The target was the small subunit of bacterial exodeoxyribonuclease 7, an enzyme that degrades single-stranded DNA. The site lay along its helices and an adjoining loop, where hydrophobic and charged side chains are interspersed.

Target sequence: MTKKPQRYIDAINEIEQIITEIENNELDVDDLTEKIRRASELLKFCKTKLRATEEEIQKIISDFEEDS

The binder was an antibody Fv.

Starting design: VH: EVQLVESGAEVKKPGASVKVSCKASGYTFDDYSMHWVRQAPGQRLEWMGWIIPFIGLKKYSQKFQDRVTITRDTSASTAYMELSSLRSEDTAIYYCARGGPIDSSDPPSIFFTYLDYWGQGTLVTVSS VL: QSALTQPASVSGSPGQSITISCTGTSSDFRYGGYVSWFQQHPGKAPKLMLYDVSKRPSGVSSRFSGSKSGNTASLTISGLQAEDEADYYCSSQPKIGSFVFGGGTKLTVL

A model of the two together, with the target as the first chain:
């Protein structure tokens, strides 16, 4: 079982790799299903990671505005 | 209500480029894939490519990969399709169409999806 | 480039049922269950009528139904009405994220 990524860029690279593998190879239904599930998991990780980063940036902006 | 509103008709000369915009409303733009499909007069629909706006991941049809660029501006909820080196056979109506949600409880719908909402179409005419 | 084969035209009378076929290769239907059907009235954008072979989006009449056997998908419209007169396109997804469309079928309601 592949580990959950810890960095946004690592997840993006793996999604691209998965899409390339599917497009360039004839996969049986089990391999295809596994690849799609992995890609979906990585996309969900990316969404969660980006939202957390946006919240951190917004907090920094809010702290700066309060000091003004 | 989901709406996709495309930019206005364009008239171009051979060799030029065209950029069509598609502004989404009524849903979270980043949560769904976006596709571009064209239809020449009297011809079938022809898929050109797709983008996942959230991460900017895109793939192009092999036919168009050397001439098409699909981009987005997430702050404007807008997707773009640019076709370069235009030829007369590129005269067509260009549609944007919404694909599946990226965090669906049905993971295949991200990639094996359906086009449920379409823009009104942008006529691009290429003539000398 | 691969294309799905549809009859150029079909016709029927109000109240009748008609079926539009959509035939491809095994490669066109490699992933089997990702067949969609689109209705297009003159001068309008396509409208999704069926997806995943037989599923209807919200707001599409139950008069529209779909099936697939082997490499032939079918759209059936029961209780034909004048507003059903349009072009109909099938699609499949032989590769991830991509679509292949049929040549279209002009439905005439006589």
């Amino acid at each position: 079982m592949t580990k959950k990524p810890q960095r946004y860029i690592d997840a993006i690279n793996e999604i691209e790799q998965i899409i390339t593998e599917i497009e360039n190879n004839e996969l049986d239904v089990d391999d295809l299903t596994e690849k799609i599930r992995r890609a979906s998991e990585l996309l969900k990780f990316c969404k969660t990671k980006l939202r957390a980063t946006e919240e951190e940036i917004q907090k920094i902006i809010s702290d700066f505005e309060e000091d003004s | 209500e989901v709406q996709l509103v495309e930019s206005g008709a364009e008239v171009k000369k051979p060799g030029a480029s065209v950029k069509v915009s598609c502004k989404a409303s009524g849903y979270t733009f980043d949560d769904y894939s976006m596709h571009w499909v064209r239809q020449a007069p009297g011809q079938r629909l022809e898929w050109m490519g797709w983008i996942i706006p959230f991460i900017g991941l895109k793939k192009y049809s092999q036919k168009f990969q050397d001439r098409v660029t699909i981009t987005r501006d997430t702050s404007a909820s807008t997707a773009y399709m640019e076709l370069s080196s235009l030829r007369s056979e590129d005269t067509a109506i260009y549609y944007c169409a919404r694909g599946g949600p990226i965090d669906s409880s049905d993971p295949p719908s991200i990639f094996f999806t359906y086009l449920d909402y379409w823009g009104q179409g942008t006529l691009v005419t290429v003539s000398s | 480039q691969s294309a799905l084969t549809q009859p150029a035209s079909v016709s029927g009378s109000p109240g009748q049922s008609i079926t539009i076929s959509c035939t491809g290769t095994s490669s066109d239907f490699r992933y089997g269950g990702y067949v969609s059907w689109f209705q297009q009235h003159p001068g309008k954008a396509p409208k999704l009528m069926l997806y995943d072979v037989s599923k209807r989006p919200s707001g599409v009449s139950s008069r529209f139904s779909g099936s697939k056997s082997g490499n032939t998908a079918s759209l059936t419209i029961s209780g034909l009405q004048a507003e059903d007169e349009a072009d109909y396109y099938c699609s499949s997804q032989p590769k991830i994220g991509s679509f292949v469309f049929g040549g279209g079928t002009k439905l005439t309601v006589l």

All structures were computed, and every statement about binding is a prediction drawn from the modeled interface, not a measurement. Residues are numbered sequentially along each chain, not by an antibody scheme; binder residues carry the prefix VH or VL, and target residues carry none. Each trial was compared with the working design, the best one up to that point.

## Trial 1: VH D31E/VL G97S

The predicted effect of VH D31E/VL G97S was strongly positive. The starting design could not be placed reliably on the target, whereas this variant could. In CDR-H1, VH E31 lay against K47 and formed salt bridges with K47 and R51. In CDR-L3, VL S97 hydrogen-bonded to E23 through both its backbone and its side chain.

Glutamate reaches farther than aspartate, and serine supplies a hydroxyl that glycine lacks, so either mutation could have helped anchor the Fv. Both entered the working design.

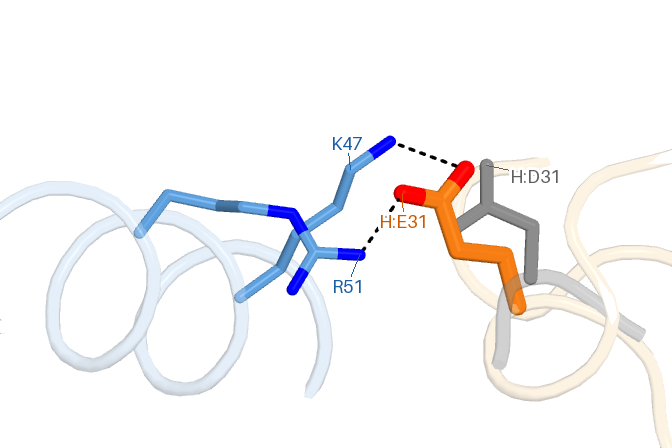
VH D31E is shown with target K47 and R51, with the old side chain in gray, the new one in orange and target residues in blue. These views use one predicted model apiece and draw its polar contacts as dashes; a bond that most other predictions lack is treated as absent in the text.

## Trial 2: VL Y34W/I96Y

VL Y34W/I96Y had a large negative predicted effect. VL Y34, in CDR-L1, had only grazed L32, but VL I96, in CDR-L3, had rested against I19, I22 and E23, with a backbone hydrogen bond to E23. The variant had no dependable binding arrangement. Both replacements added bulk and may have crowded the interface, although neither was tested alone. The pair was discarded.

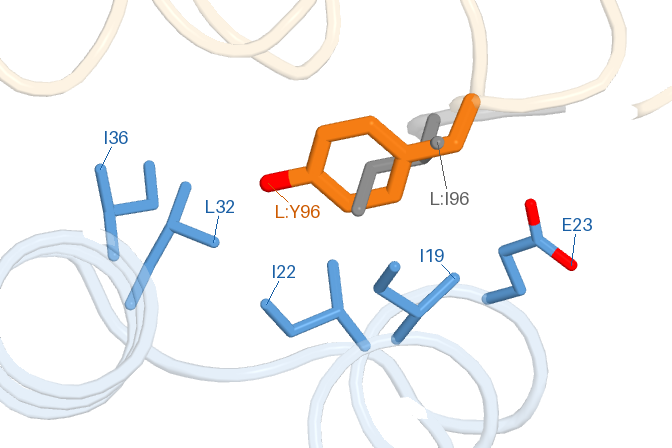
VL I96Y is shown with target I19, I22, E23, L32 and I36.

## Trial 3: VH F111W

For VH F111W, the predicted effect was sharply negative. The CDR-H3 phenylalanine had contacted the hydrophobic side chains of I19 and A39; with tryptophan, the complex could no longer be modeled with confidence. The contacts did not reveal why the larger ring failed in this background, and the working design was unchanged.

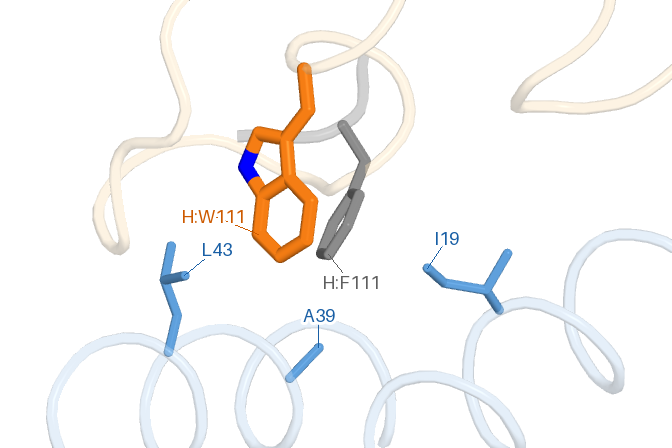
VH F111W is shown with target I19, A39 and L43.

## Trial 4: VH I102L

Introducing VH I102L had a negative predicted effect. In CDR-H3, the isoleucine had brushed L43 and K47, while the leucine settled against L43 and K44. Other contacts shifted too. VH F54 traded L50 for L43, VH I55 reached Y8, and VH K59 gained a salt bridge with E16. Meanwhile, VH L57 left E16 and VL Y31 lost its hydrogen bond to the L27 backbone.

Moving a side-chain branch thus seemed to disturb the wider fit, though no single contact explained the loss. Isoleucine was retained.

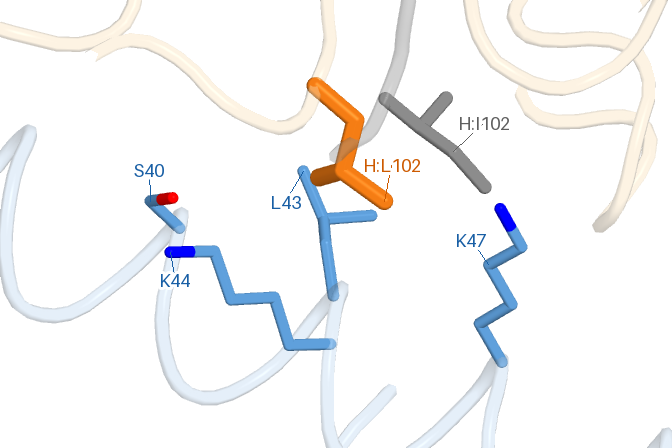
VH I102L is shown with target S40, L43, K44 and K47.

## Trial 5: VH I55D/D103K

The double mutation VH I55D/D103K was strongly negative in its predicted effect. VH I55, in CDR-H2, had lain against I12, and VH D103, in CDR-H3, had formed a salt bridge with K47. No reliable complex emerged afterward. One mutation put a charge beside a hydrophobic residue, and the other faced a lysine with another lysine. Either could account for the result, and neither was kept.

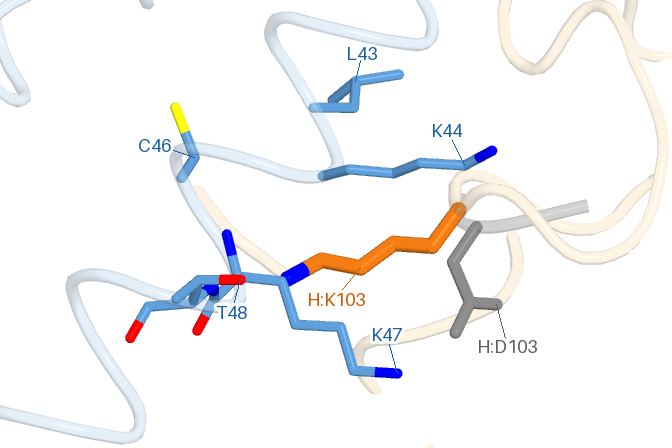
VH D103K, with the variant laid onto the earlier design's pose, is shown with target L43, K44, C46, K47 and T48.

## Trial 6: VL Y31F/S97V

A negative predicted effect followed from VL Y31F/S97V. In CDR-L1, VL Y31 had contacted L27 and L32 and hydrogen-bonded to the L27 backbone; phenylalanine touched L32 and I36 without that bond. VL V97 made no lasting contact, forfeiting the serine's hydrogen bonds to E23. Elsewhere, VH P108 gained contact with S40 and VH F112 lost L32.

Both mutations removed a hydroxyl, so lost polar contacts were a plausible cause. The pair was set aside.

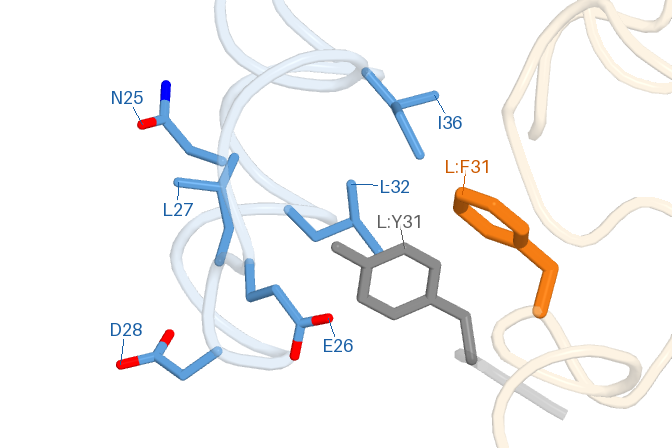
VL Y31F is shown with target N25, E26, L27, D28, L32 and I36.

## Trial 7: VH F54V/P108S

With VH F54V/P108S, the predicted effect was positive. In CDR-H2, VH F54 had covered C46, K47 and L50, whereas valine met only K47. In CDR-H3, VH P108 had made no consistent contact, and serine lightly touched I36. Nearby, VH I52 gained contact with L43, VH I102 with K44 and VH P107 with R37, although VL Y31 lost its hold on L27.

A smaller side chain, a more flexible loop, or both may have let neighboring residues seat better. The two mutations were carried forward together.

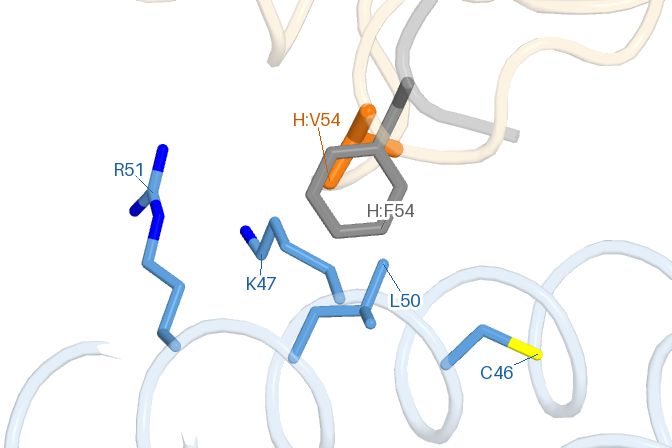
VH F54V is shown with target C46, K47, L50 and R51.

## Trial 8: VH F111W

VH F111W, made in the updated working design, had a positive predicted effect. Phenylalanine had contacted I19, I36 and A39. Tryptophan kept I19 and A39, exchanged I36 for L43, and hydrogen-bonded to S40, as its ring NH allows. VH P107 also gained a backbone hydrogen bond to S40, and VL R30 bonded to the N25 backbone.

The same mutation had failed in trial 3, and the backgrounds differed only by VH F54V/P108S. That pair may have adjusted the loops enough to admit the larger ring. Tryptophan joined the working design.

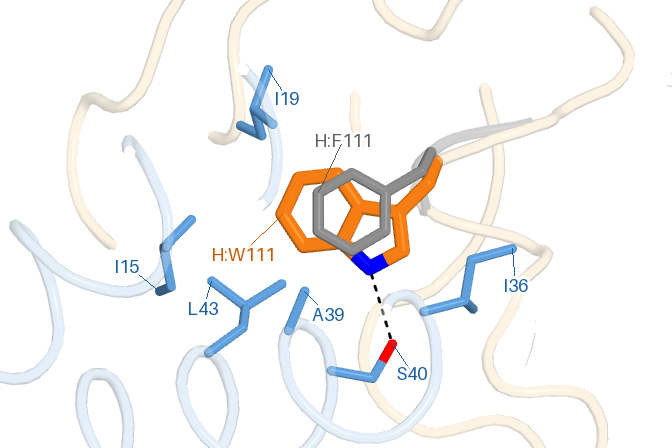
VH F111W is shown with target I15, I19, I36, A39, S40 and L43.

## Trial 9: VH I52H/VL R30G

The predicted effect of VH I52H/VL R30G was heavily negative. VH I52, in CDR-H2, had rested on L43. VL R30, in CDR-L1, had lain along E26 and hydrogen-bonded to the backbone of I22 and N25. The variant could not be docked convincingly. Histidine is a more polar partner for leucine, and glycine has no side chain to donate hydrogen bonds, so both changes were suspect. Neither was adopted.

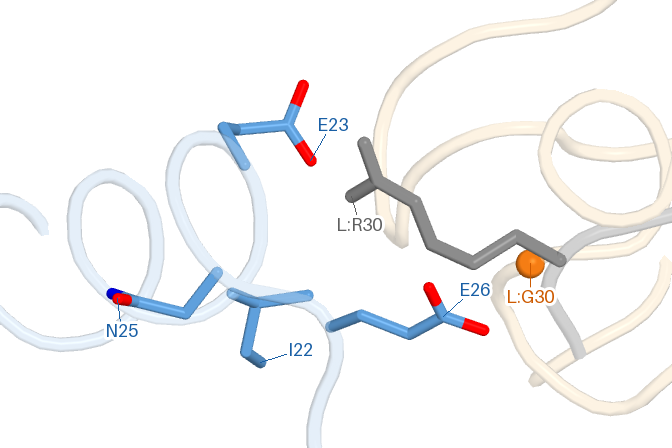
VL R30G, with the variant laid onto the earlier design's pose, is shown with target I22, E23, N25 and E26.

## Trial 10: VH F112G

Removing a CDR-H3 ring through VH F112G gave a negative predicted effect. Phenylalanine had spanned I22, L32 and I36, and glycine kept none of these contacts. VH V54 lost K47, VH I55 lost L43, and VH P107 lost its hydrogen bond to S40. New contacts from VH V54 to the Y8 backbone, VL Y31 to I22 and VL I96 to E23 apparently could not make up for uncovering the hydrophobic patch. Phenylalanine stayed.

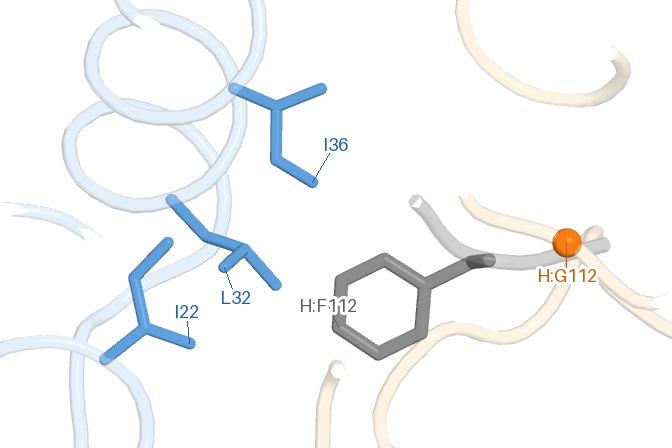
VH F112G is shown with target I22, L32 and I36.

## Trial 11: VL K95R

VL K95R was essentially neutral in its predicted effect. Both the lysine and the arginine in CDR-L3 lay against E23, and arginine added a hydrogen bond to its backbone. Either long, basic side chain seemed to suit this acidic neighbor, and the extra bond brought no evident benefit. The working design kept lysine.

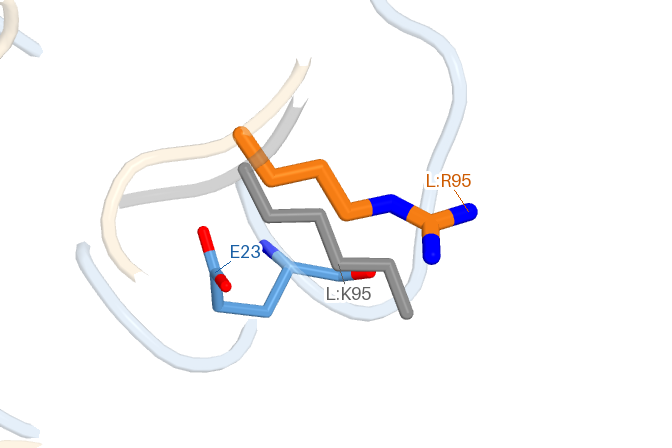
VL K95R is shown with target E23.

## Trial 12: VH L57N/S108L

VH L57N/S108L produced a large negative predicted effect. In CDR-H2, VH L57 had skimmed I15, E16 and I19, and asparagine skimmed only E16 and I19. Serine and leucine at VH 108 both contacted I36.

These small local changes explained little, but more happened elsewhere. VH K59 lost its salt bridge with E16, VL K95 left E23, and VL R30 switched a backbone partner from N25 to L27. VH I55 gained I15 and VH W111 gained I36. The Fv may have shifted unfavorably, and both mutations were dropped.

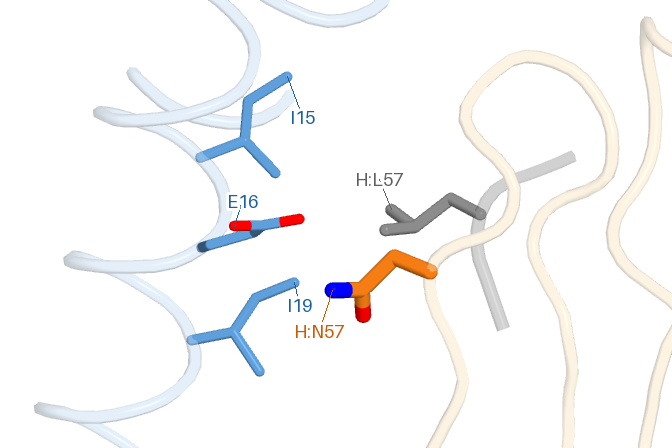
VH L57N is shown with target I15, E16 and I19.

## Trial 13: VH I55F/I102L

For VH I55F/I102L, the predicted effect was severely negative. VH I55 had contacted I12, L43, C46 and L50; phenylalanine kept these and added Y8 and K47. Leucine at VH 102 only grazed L43, which isoleucine had met firmly. The salt bridges from VH D30 to R51 and VH K59 to E16 disappeared, as did the contact between VH V54 and K47.

Broader contact at one position may have come at the expense of charge pairs. Because VH I102L had been unfavorable alone, however, the ring could not be assigned the blame. The working design stood.

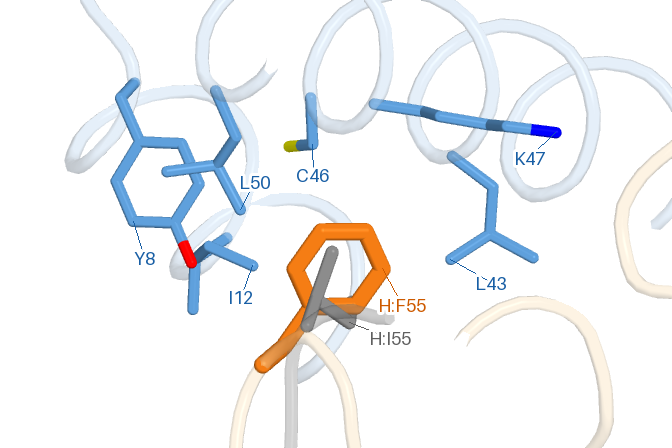
VH I55F is shown with target Y8, I12, L43, C46, K47 and L50.

## Trial 14: VH I55E

On its own, VH I55E had a strongly negative predicted effect. Glutamate touched Y8 and I12 but gave up the isoleucine's contacts with L43, C46 and L50. A carboxylate is costly to bury, and it probably could not occupy this hydrophobic patch. The result was consistent with VH I55D contributing to the loss in trial 5. Isoleucine remained.

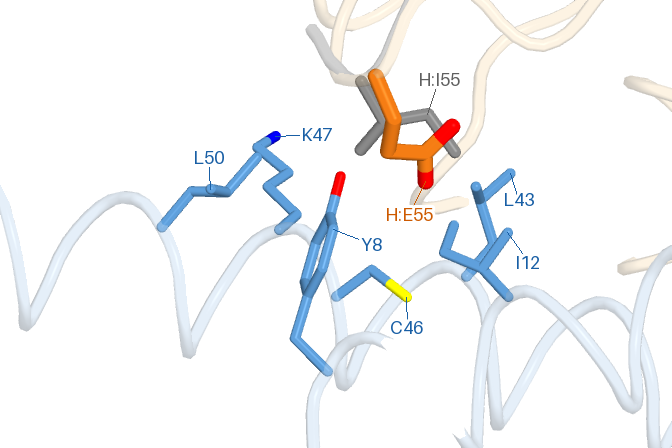
VH I55E is shown with target Y8, I12, L43, C46, K47 and L50.

## Trial 15: VL Y31I

The predicted effect of VL Y31I was negligible. Isoleucine preserved the contact with L32 but lacked the tyrosine's hydrogen bonds to the backbone of N25 and L27, and VL R30 lost contact with E26. Those bonds therefore appeared dispensable here, which suggested, without proving, that VL S97V was the costlier mutation in trial 6. Tyrosine was kept.

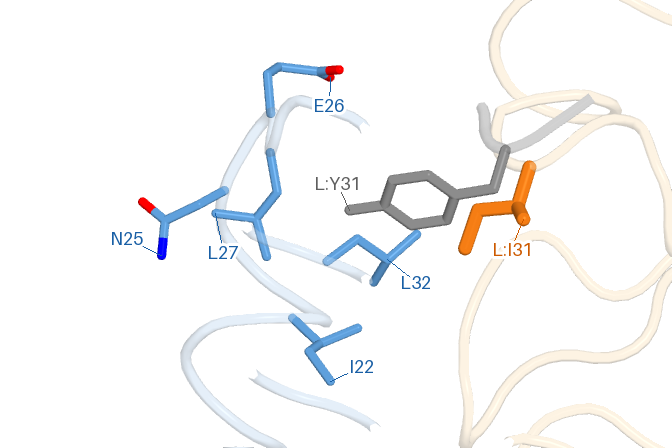
VL Y31I is shown with target I22, N25, E26, L27 and L32.

## The final design

The best design came from trial 8 and carried VH D31E/F54V/P108S/F111W and VL G97S. Its predicted binding was far better than that of the starting design, although its interface was modeled with only moderate confidence.

Final design: VH: EVQLVESGAEVKKPGASVKVSCKASGYTFDEYSMHWVRQAPGQRLEWMGWIIPVIGLKKYSQKFQDRVTITRDTSASTAYMELSSLRSEDTAIYYCARGGPIDSSDPSSIWFTYLDYWGQGTLVTVSS VL: QSALTQPASVSGSPGQSITISCTGTSSDFRYGGYVSWFQQHPGKAPKLMLYDVSKRPSGVSSRFSGSKSGNTASLTISGLQAEDEADYYCSSQPKISSFVFGGGTKLTVL

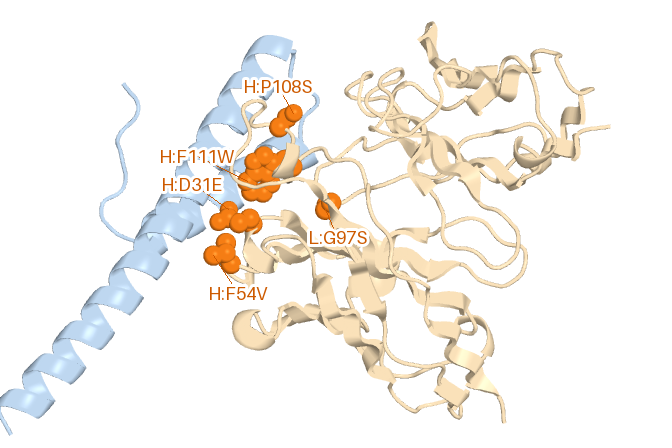
The whole final complex is shown with the target in pale blue, the binder in pale orange and the side chains that differ from the start as orange spheres.

## What the target wants

The predictions favored a hydrophobic center: isoleucine at VH 55 against I12, L43, C46 and L50, phenylalanine at VH 112 over I22, L32 and I36, and isoleucines at VH 52, 102 and 110 around L43. Tryptophan at VH 111 covered I19, A39 and L43 and bonded to S40, but was favored only once VH V54 and VH S108 were present.

Around this center, the favored design had complementary polar groups. Acidic VH D30, E31 and D103 met the basic K47 and R51, and VH K59 paired with E16. VL I96 and VL S97 hydrogen-bonded to E23, while VL R30 held the backbone of I22 and N25. VL 95 tolerated lysine or arginine, and VL 31 tyrosine or isoleucine.

The predictions argued against an acid at VH 55, leucine at VH 102 and removal of the VH F112 ring. Less certainly, since these changes came in pairs, they disfavored a positive charge facing K47, extra bulk at VL 34 and 96 or VH 108, and loss of the VL R30 or VL S97 side-chain hydrogen bonds.